Editing a minibinder against serine acetyltransferase

A proline, its side chain closed into a small hydrophobic ring, sits in a loop of the site we are studying on serine acetyltransferase from Gordonibacter pamelaeae. Facing it is a helical minibinder of 66 residues. All structures and binding outcomes here are computed predictions, not experimental measurements.

Target sequence: MLRKYGLEIPAAATIGGGLYLGHAFNITVNPAAVIGRNCNLHKGVTIGQENRGKRKGAPRIGDRVWIGANSTVVGNVSIGTDVLIAPNSYVNCDVPSHSIVLGSPCKIIPRANATEGYINSRV

Starting binder: GSESYQSKKYFEGMLEDPEAAKEFVDIFKDFSIEEAYKMLSDMFPGMSKEEFKELYDELKRAAALA

Predicted structure:
Amino acid sequence: MLRKYGLEIPAAATIGGGLYLGHAFNITVNPAAVIGRNCNLHKGVTIGQENRGKRKGAPRIGDRVWIGANSTVVGNVSIGTDVLIAPNSYVNCDVPSHSIVLGSPCKIIPRANATEGYINSRV
Amino acid sequence: GSESYQSKKYFEGMLEDPEAAKEFVDIFKDFSIEEAYKMLSDMFPGMSKEEFKELYDELKRAAALA
């Protein structure tokens, strides 16, 4: 864990290739989280667990997910592929593939090619 | 607590963070103001299109500081 840089991305987390960290500051990823290929995490993002209840556990995040500044994704939820999460969003529910997500609490807007033009690396 | 209050808090946070404001504006940059209002209107019950435009212009000004 890199205490000097405000990043908490543990080795135990399962992360696909092509991860990009935009303005890598205050990013925290729970060790039980699963993150797919070609995801972007921006400053202040938290990918966290829920300790009890029906969403106990950590998120499973698909490929090509762009997570905007200061957003939180928590609990045993599934985030699909090609999902654009707007900044300052709070995500504690399943999100289908091909979506724009915004708000706290979040709103889900279906959108084909939601991350086109936003994901810089693809492997 | 009304949906309007929660939506105001959401946007107020972005107004105070130019980089977050810029990301939000970039996401909606290819939508006309009419399209954005239609997509987001249920987050702002009772807000007119003109009031939404004023809020969106505030976000654009905040984004310019990034």

The proline is the target's Pro87. Near it, the target's strands offer hydrophobic Trp66, Leu84, Ile100, Leu102 and Ile109, while Lys43, Lys107 and Arg111 supply positive charge. Each step makes several binder edits together and compares the result with the template, the best design so far.

We begin with Y10Q and I27Y, which are predicted to make the interaction much weaker relative to the template. Tyr10, in the binder's first helix, hydrogen bonds to the backbone of target Pro87 and Gly103. Ile27, in the second helix, nestles against target Leu84, Ala86 and Tyr118. The variant cannot be placed reliably, so we can only infer that losing one ring, crowding in another, or both, spoils the fit.

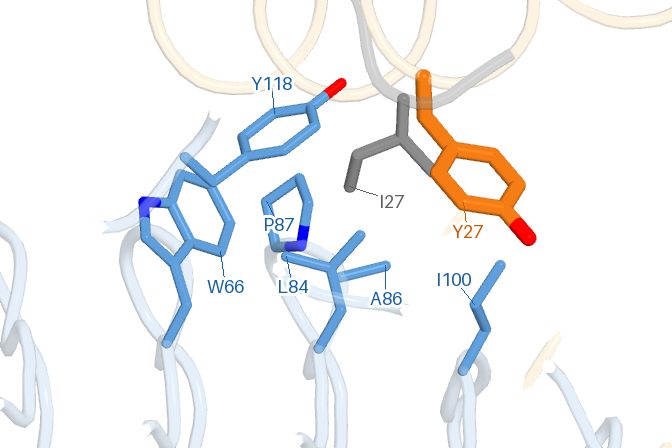
I27Y near target Leu84, Ala86 and Tyr118, with the variant laid onto the earlier pose (old side chain gray, new one orange, target residues blue). Only one of the repeated predictions is pictured each time, with dashes for its possible hydrogen bonds; the text counts only contacts that most of the models share.

For Y10Q with F24W and D26N, the model estimates greatly diminished binding. Gln10 hydrogen bonds with target Asn88 but gives up the tyrosine's bonds to Pro87 and Gly103. In the second helix, Phe24 touches both Pro87 and Leu102, whereas Trp24 keeps only Pro87. Asn26 preserves a backbone bond to target Tyr118. Binder Met43 also leaves Leu102, so poorer hydrophobic cover may contribute.

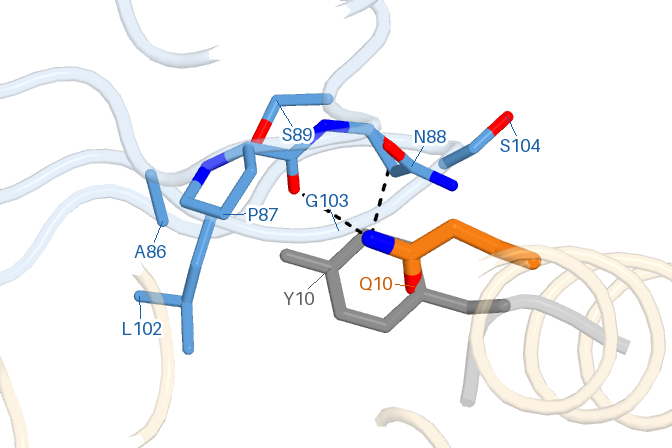
Y10Q beside target Pro87, Asn88, Gly103 and Ser104.

The bottom line on L40V and D42N is poorer predicted binding. Both sit in the third helix. The shorter Val40 no longer reaches target Leu102, and neutral Asn42 cannot form the aspartate's salt bridge to target Lys107. Binder Phe24 and Phe28 lose Leu102 as well, and although Phe44 picks it up, that apparently does not compensate.

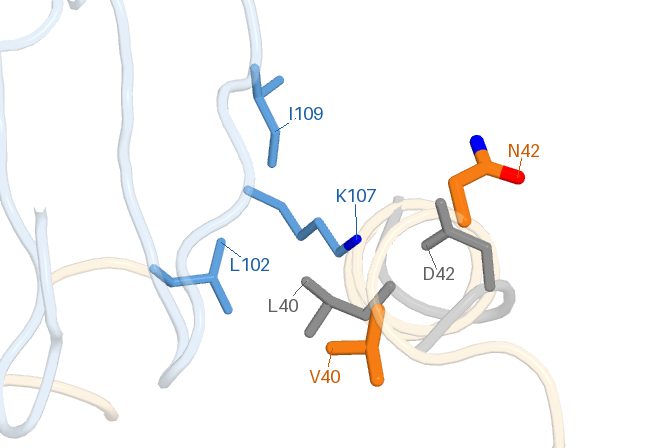
L40V and D42N with target Leu102, Lys107 and Ile109.

If we introduce G13A and F31M, we can expect looser binding. Position 13, in the first helix, only grazes target Asn88 as either residue. Phe31, in a binder loop, rests against target Arg111, which Met31 hardly reaches. An aromatic face suits arginine's flat, charged group, so its loss is a plausible cause, though binder Phe28 also slips off Leu102.

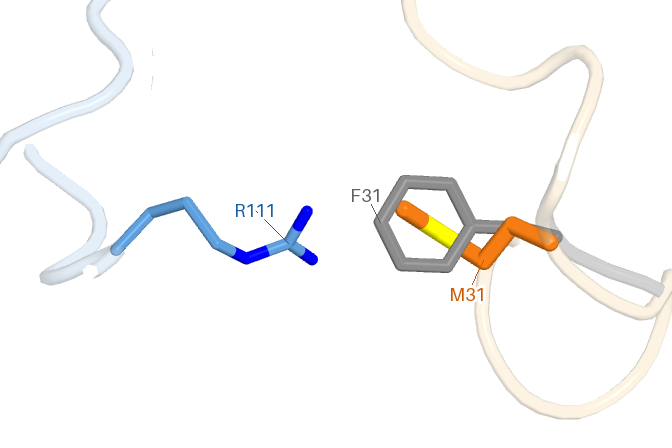
F31M next to target Arg111.

We flag E23F, F28E and D42L as probably far looser than the template. Glu23, in the second helix, hydrogen bonds to target His42 and the Ala69 backbone, which phenylalanine's side chain cannot do. F28E puts a charge where a ring meets target Leu102, and D42L removes the charge facing Lys107. Any of these could hurt, and no dependable pose emerges to separate them.

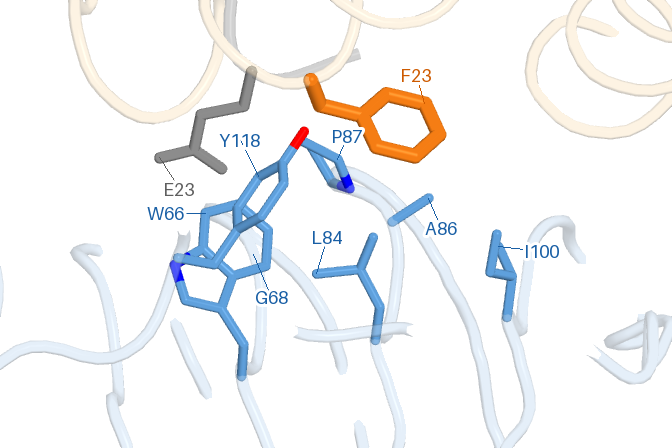
E23F near target Trp66, Gly68 and Pro87.

Relative to the template, F24M, D26Y and L40H weaken the predicted interaction. Tyr26 keeps the backbone bond to target Tyr118 and adds packing against it, but binder Ile27 loses its own bond there. Met24 holds only Pro87, the more polar His40 scarcely meets target Leu102, and binder Phe28 leaves it too. The bared leucine may matter, though we cannot blame a single edit.

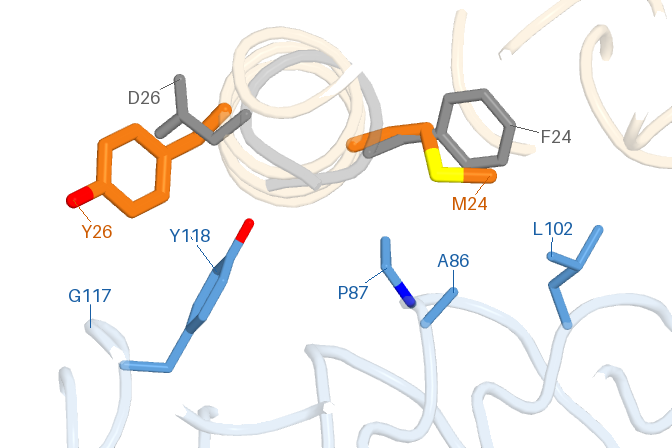
F24M and D26Y with target Pro87, Leu102 and Tyr118.

The model estimates that Y10L, A20W and D42Y sharply diminish binding. Leu10 has no hydroxyl to offer the target backbone, and Tyr42 has no charge for Lys107. Ala20, in the second helix, lies directly against target Pro87, where tryptophan may not fit. These are chemical inferences, since the variant's position on the target is uncertain.

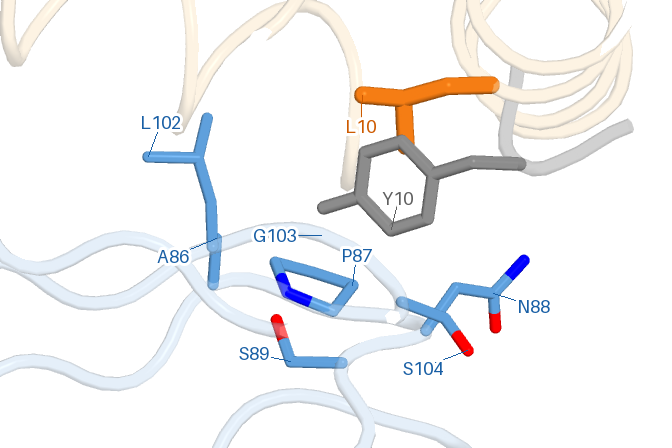
Y10L beside target Pro87, Asn88 and Gly103.

For S2P, Y5E and M39L, the bottom line is improved predicted binding. Positions 2 and 5, in the first helix, make no lasting target contact before or after, although nearby Gln6 now meets target Pro105. In the third helix, Leu39 keeps the methionine's contact with target Ile109 and adds a backbone hydrogen bond to Lys107. Leucine may seat this helix better, but the credit is shared. All three edits enter the template.

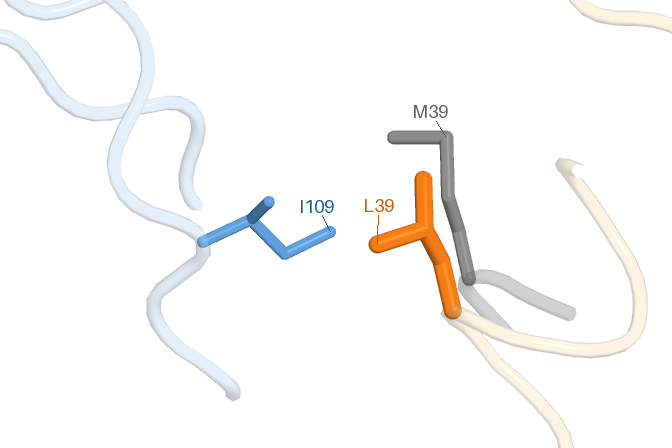
M39L against target Ile109.

If we now introduce M14L, F24M and Y56W, we can expect tighter binding. Leu14, in the first helix, adds target Pro87 to the methionine's contact with Asn88. Met24 keeps Pro87 and Leu102 and also reaches Ala86, while position 56, in the fourth helix, stays off the target. F24M earlier appeared in a weaker design without reaching Leu102, so its fit seems to depend on its neighbours, perhaps Leu40. We carry all three edits forward.

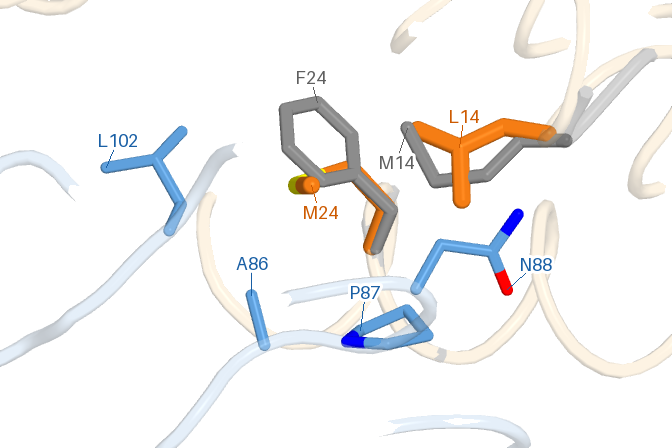
F24M and M14L with target Ala86, Pro87, Asn88 and Leu102.

We flag K29W and D42E as probably much looser than the template. Loop position 29 only brushes target Tyr118 either way. Glu42 keeps the negative charge yet loses the salt bridge to target Lys107, suggesting that side-chain length matters too. Binder Tyr10, which touches Leu102 in the current template, loses that contact, and Met24 loses both Leu102 and Ala86.

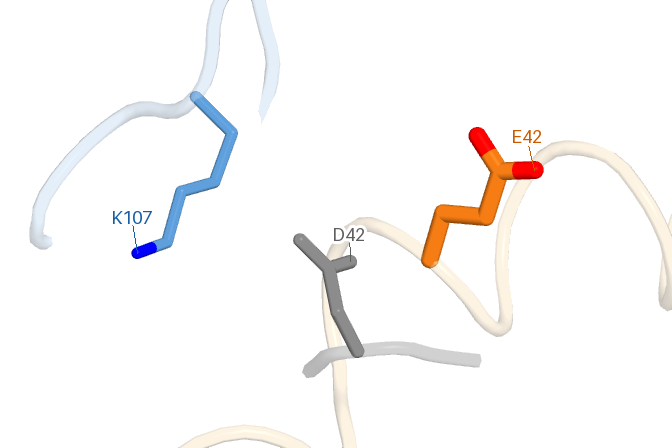
D42E and target Lys107.

Relative to the template, Y10Q, I27G and K29R make the predicted interaction far weaker. Arg29 retains the charge at a peripheral position. Gln10, however, again removes the tyrosine ring, and Gly27 leaves no side chain for target Leu84 and Ala86, while also tending to destabilize helices. The model finds no convincing placement, so the new contacts are unknown.

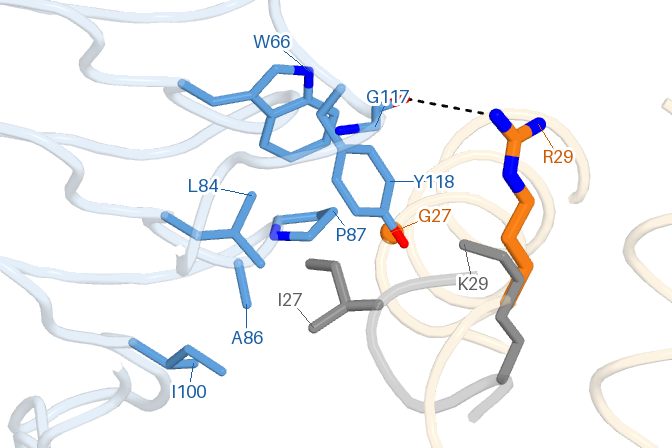
I27G and K29R near target Leu84, Ala86 and Tyr118.

With A20Q and E23I, the model estimates diminished binding. Gln20 still touches target Pro87. Ile23 retains Trp66 and Pro87 but loses the hydrogen bonds to target His42 and Ala69. Nearby, binder Asp17 loses its bond to target Asn70, and Glu19 its salt bridge to target Lys43. New contacts around binder positions 26 to 28 apparently cannot offset this disturbed polar edge.

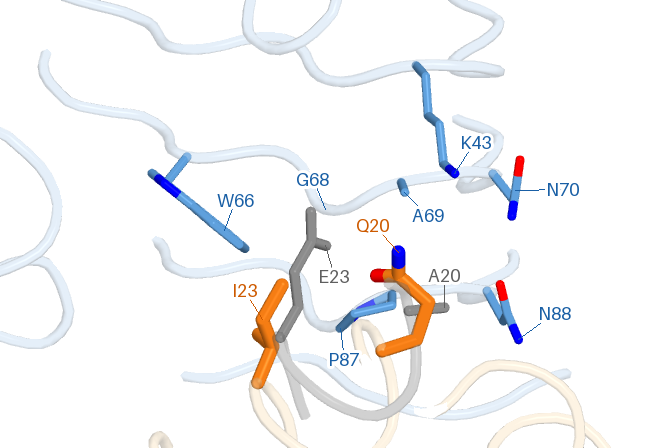
E23I and A20Q among target Lys43, Trp66, Ala69, Asn70 and Pro87.

The bottom line on Q6R, E23K and I27V is much poorer predicted binding. Arg6 still meets target Pro105. Lys23 loses the bonds to His42 and Ala69 and brings positive charge to the region of target Lys43, which may be unfavorable. The smaller Val27 keeps Leu84 and gains Ile100, but no longer packs with Ala86 or Tyr118. Binder Met24 also leaves Pro87.

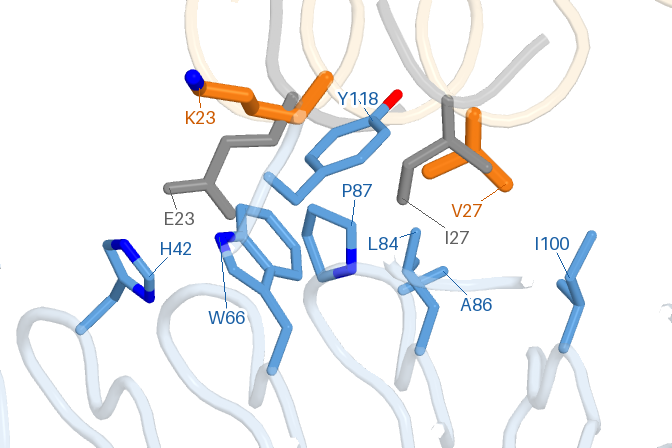
I27V and E23K with target His42, Trp66, Leu84, Pro87 and Ile100.

If we introduce Y10E, D17K and D26E, we can expect far looser binding. Asp17, in a binder loop, forms a salt bridge with target Lys43 and a hydrogen bond to Asn70, so lysine here probably meets repulsion. Glu10 puts a charge in place of the ring beside target Leu102. D26E looks milder, since that position binds through its backbone. No trustworthy pose is available to check these ideas.

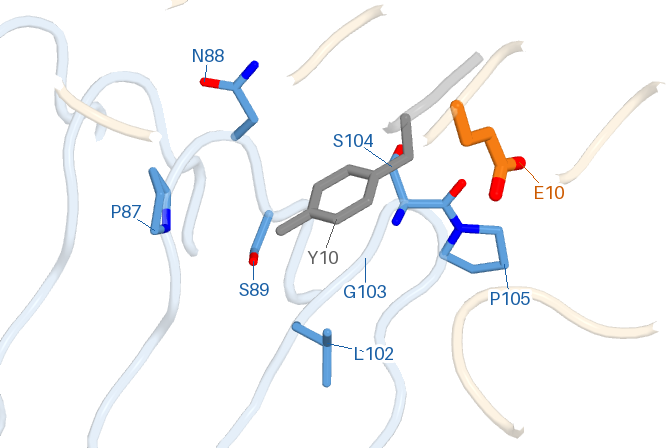
Y10E near target Pro87, Asn88, Leu102 and Gly103, with the variant laid onto the earlier pose.

We flag E23Q and A36I as probably tighter than the template. Gln23 gives up target His42 but keeps Trp66, Pro87 and the hydrogen bond to the Ala69 backbone, which isoleucine and lysine both lost. That bond may therefore matter more than the charge. Ile36, in the third helix, makes no steady target contact and could act through the binder's own packing. Binder Ile27 gains target Ile100 while Phe28 loses Leu102, so the contacts do not fully explain the gain. Both edits join the template.

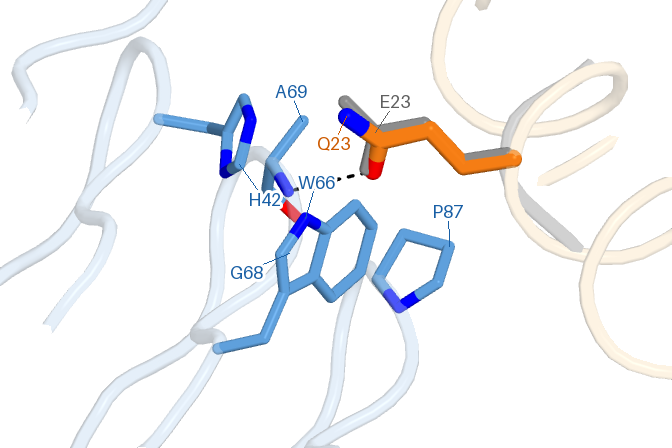
E23Q with target His42, Trp66, Ala69 and Pro87.

Relative to this template, D17A, K29I and L39V make the predicted interaction much weaker. Ile29 remains marginal to target Tyr118, and Val39 keeps the leucine's contacts with Lys107 and Ile109. Ala17 loses both target Lys43 and Asn70, making it the likeliest cause, although binder Met24 also yields its Leu102 contact to Phe28.

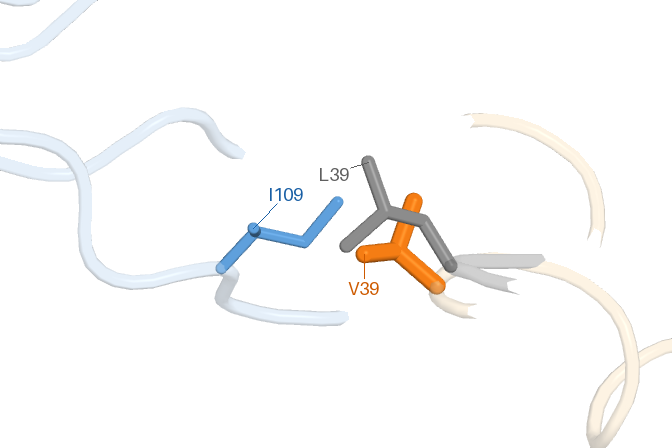
L39V against target Ile109.

The best design overall carries S2P, Y5E, M14L, E23Q, F24M, A36I, M39L and Y56W. It is predicted to bind far better than the starting binder, with a confidently modelled interface.

Final binder: GPESEQSKKYFEGLLEDPEAAKQMVDIFKDFSIEEIYKLLSDMFPGMSKEEFKELWDELKRAAALA

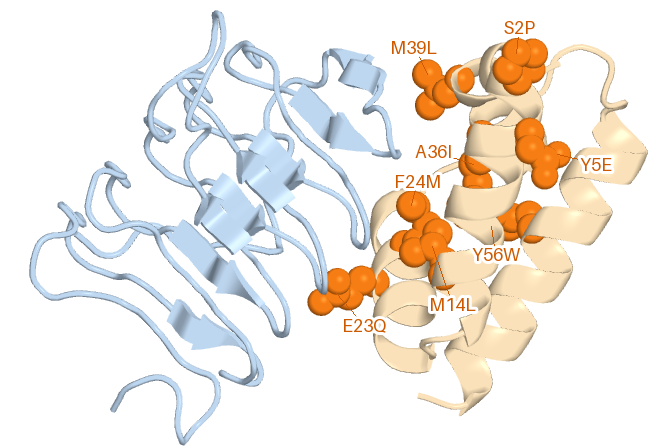
The final complex, with the target pale blue, the binder pale orange and side chains that differ from the start as orange spheres.

Because edits always come in groups, the preferences for individual positions remain inferences. The predictions favor a snug hydrophobic centre: binder Leu14, a small Ala20 and Met24 around target Pro87, Ile27 against Leu84, Ala86, Ile100 and Tyr118, and Leu40 joining Met24 on Leu102. Position 10 favors tyrosine, which combines ring packing with hydrogen bonds to the target backbone. Position 23 suits a side chain such as glutamine that can lie along target Trp66 and bond to the Ala69 backbone.

At the edges, the predictions favor binder Asp17 and Glu19 facing target Lys43, Asp42 facing Lys107, an aromatic residue at 31 against Arg111, and leucine at 39 against Ile109. They disfavor replacing Tyr10, removing or reversing the charge at 17, enlarging position 20, resizing Ile27, putting valine or histidine at 40, or exchanging Asp42, even for glutamate.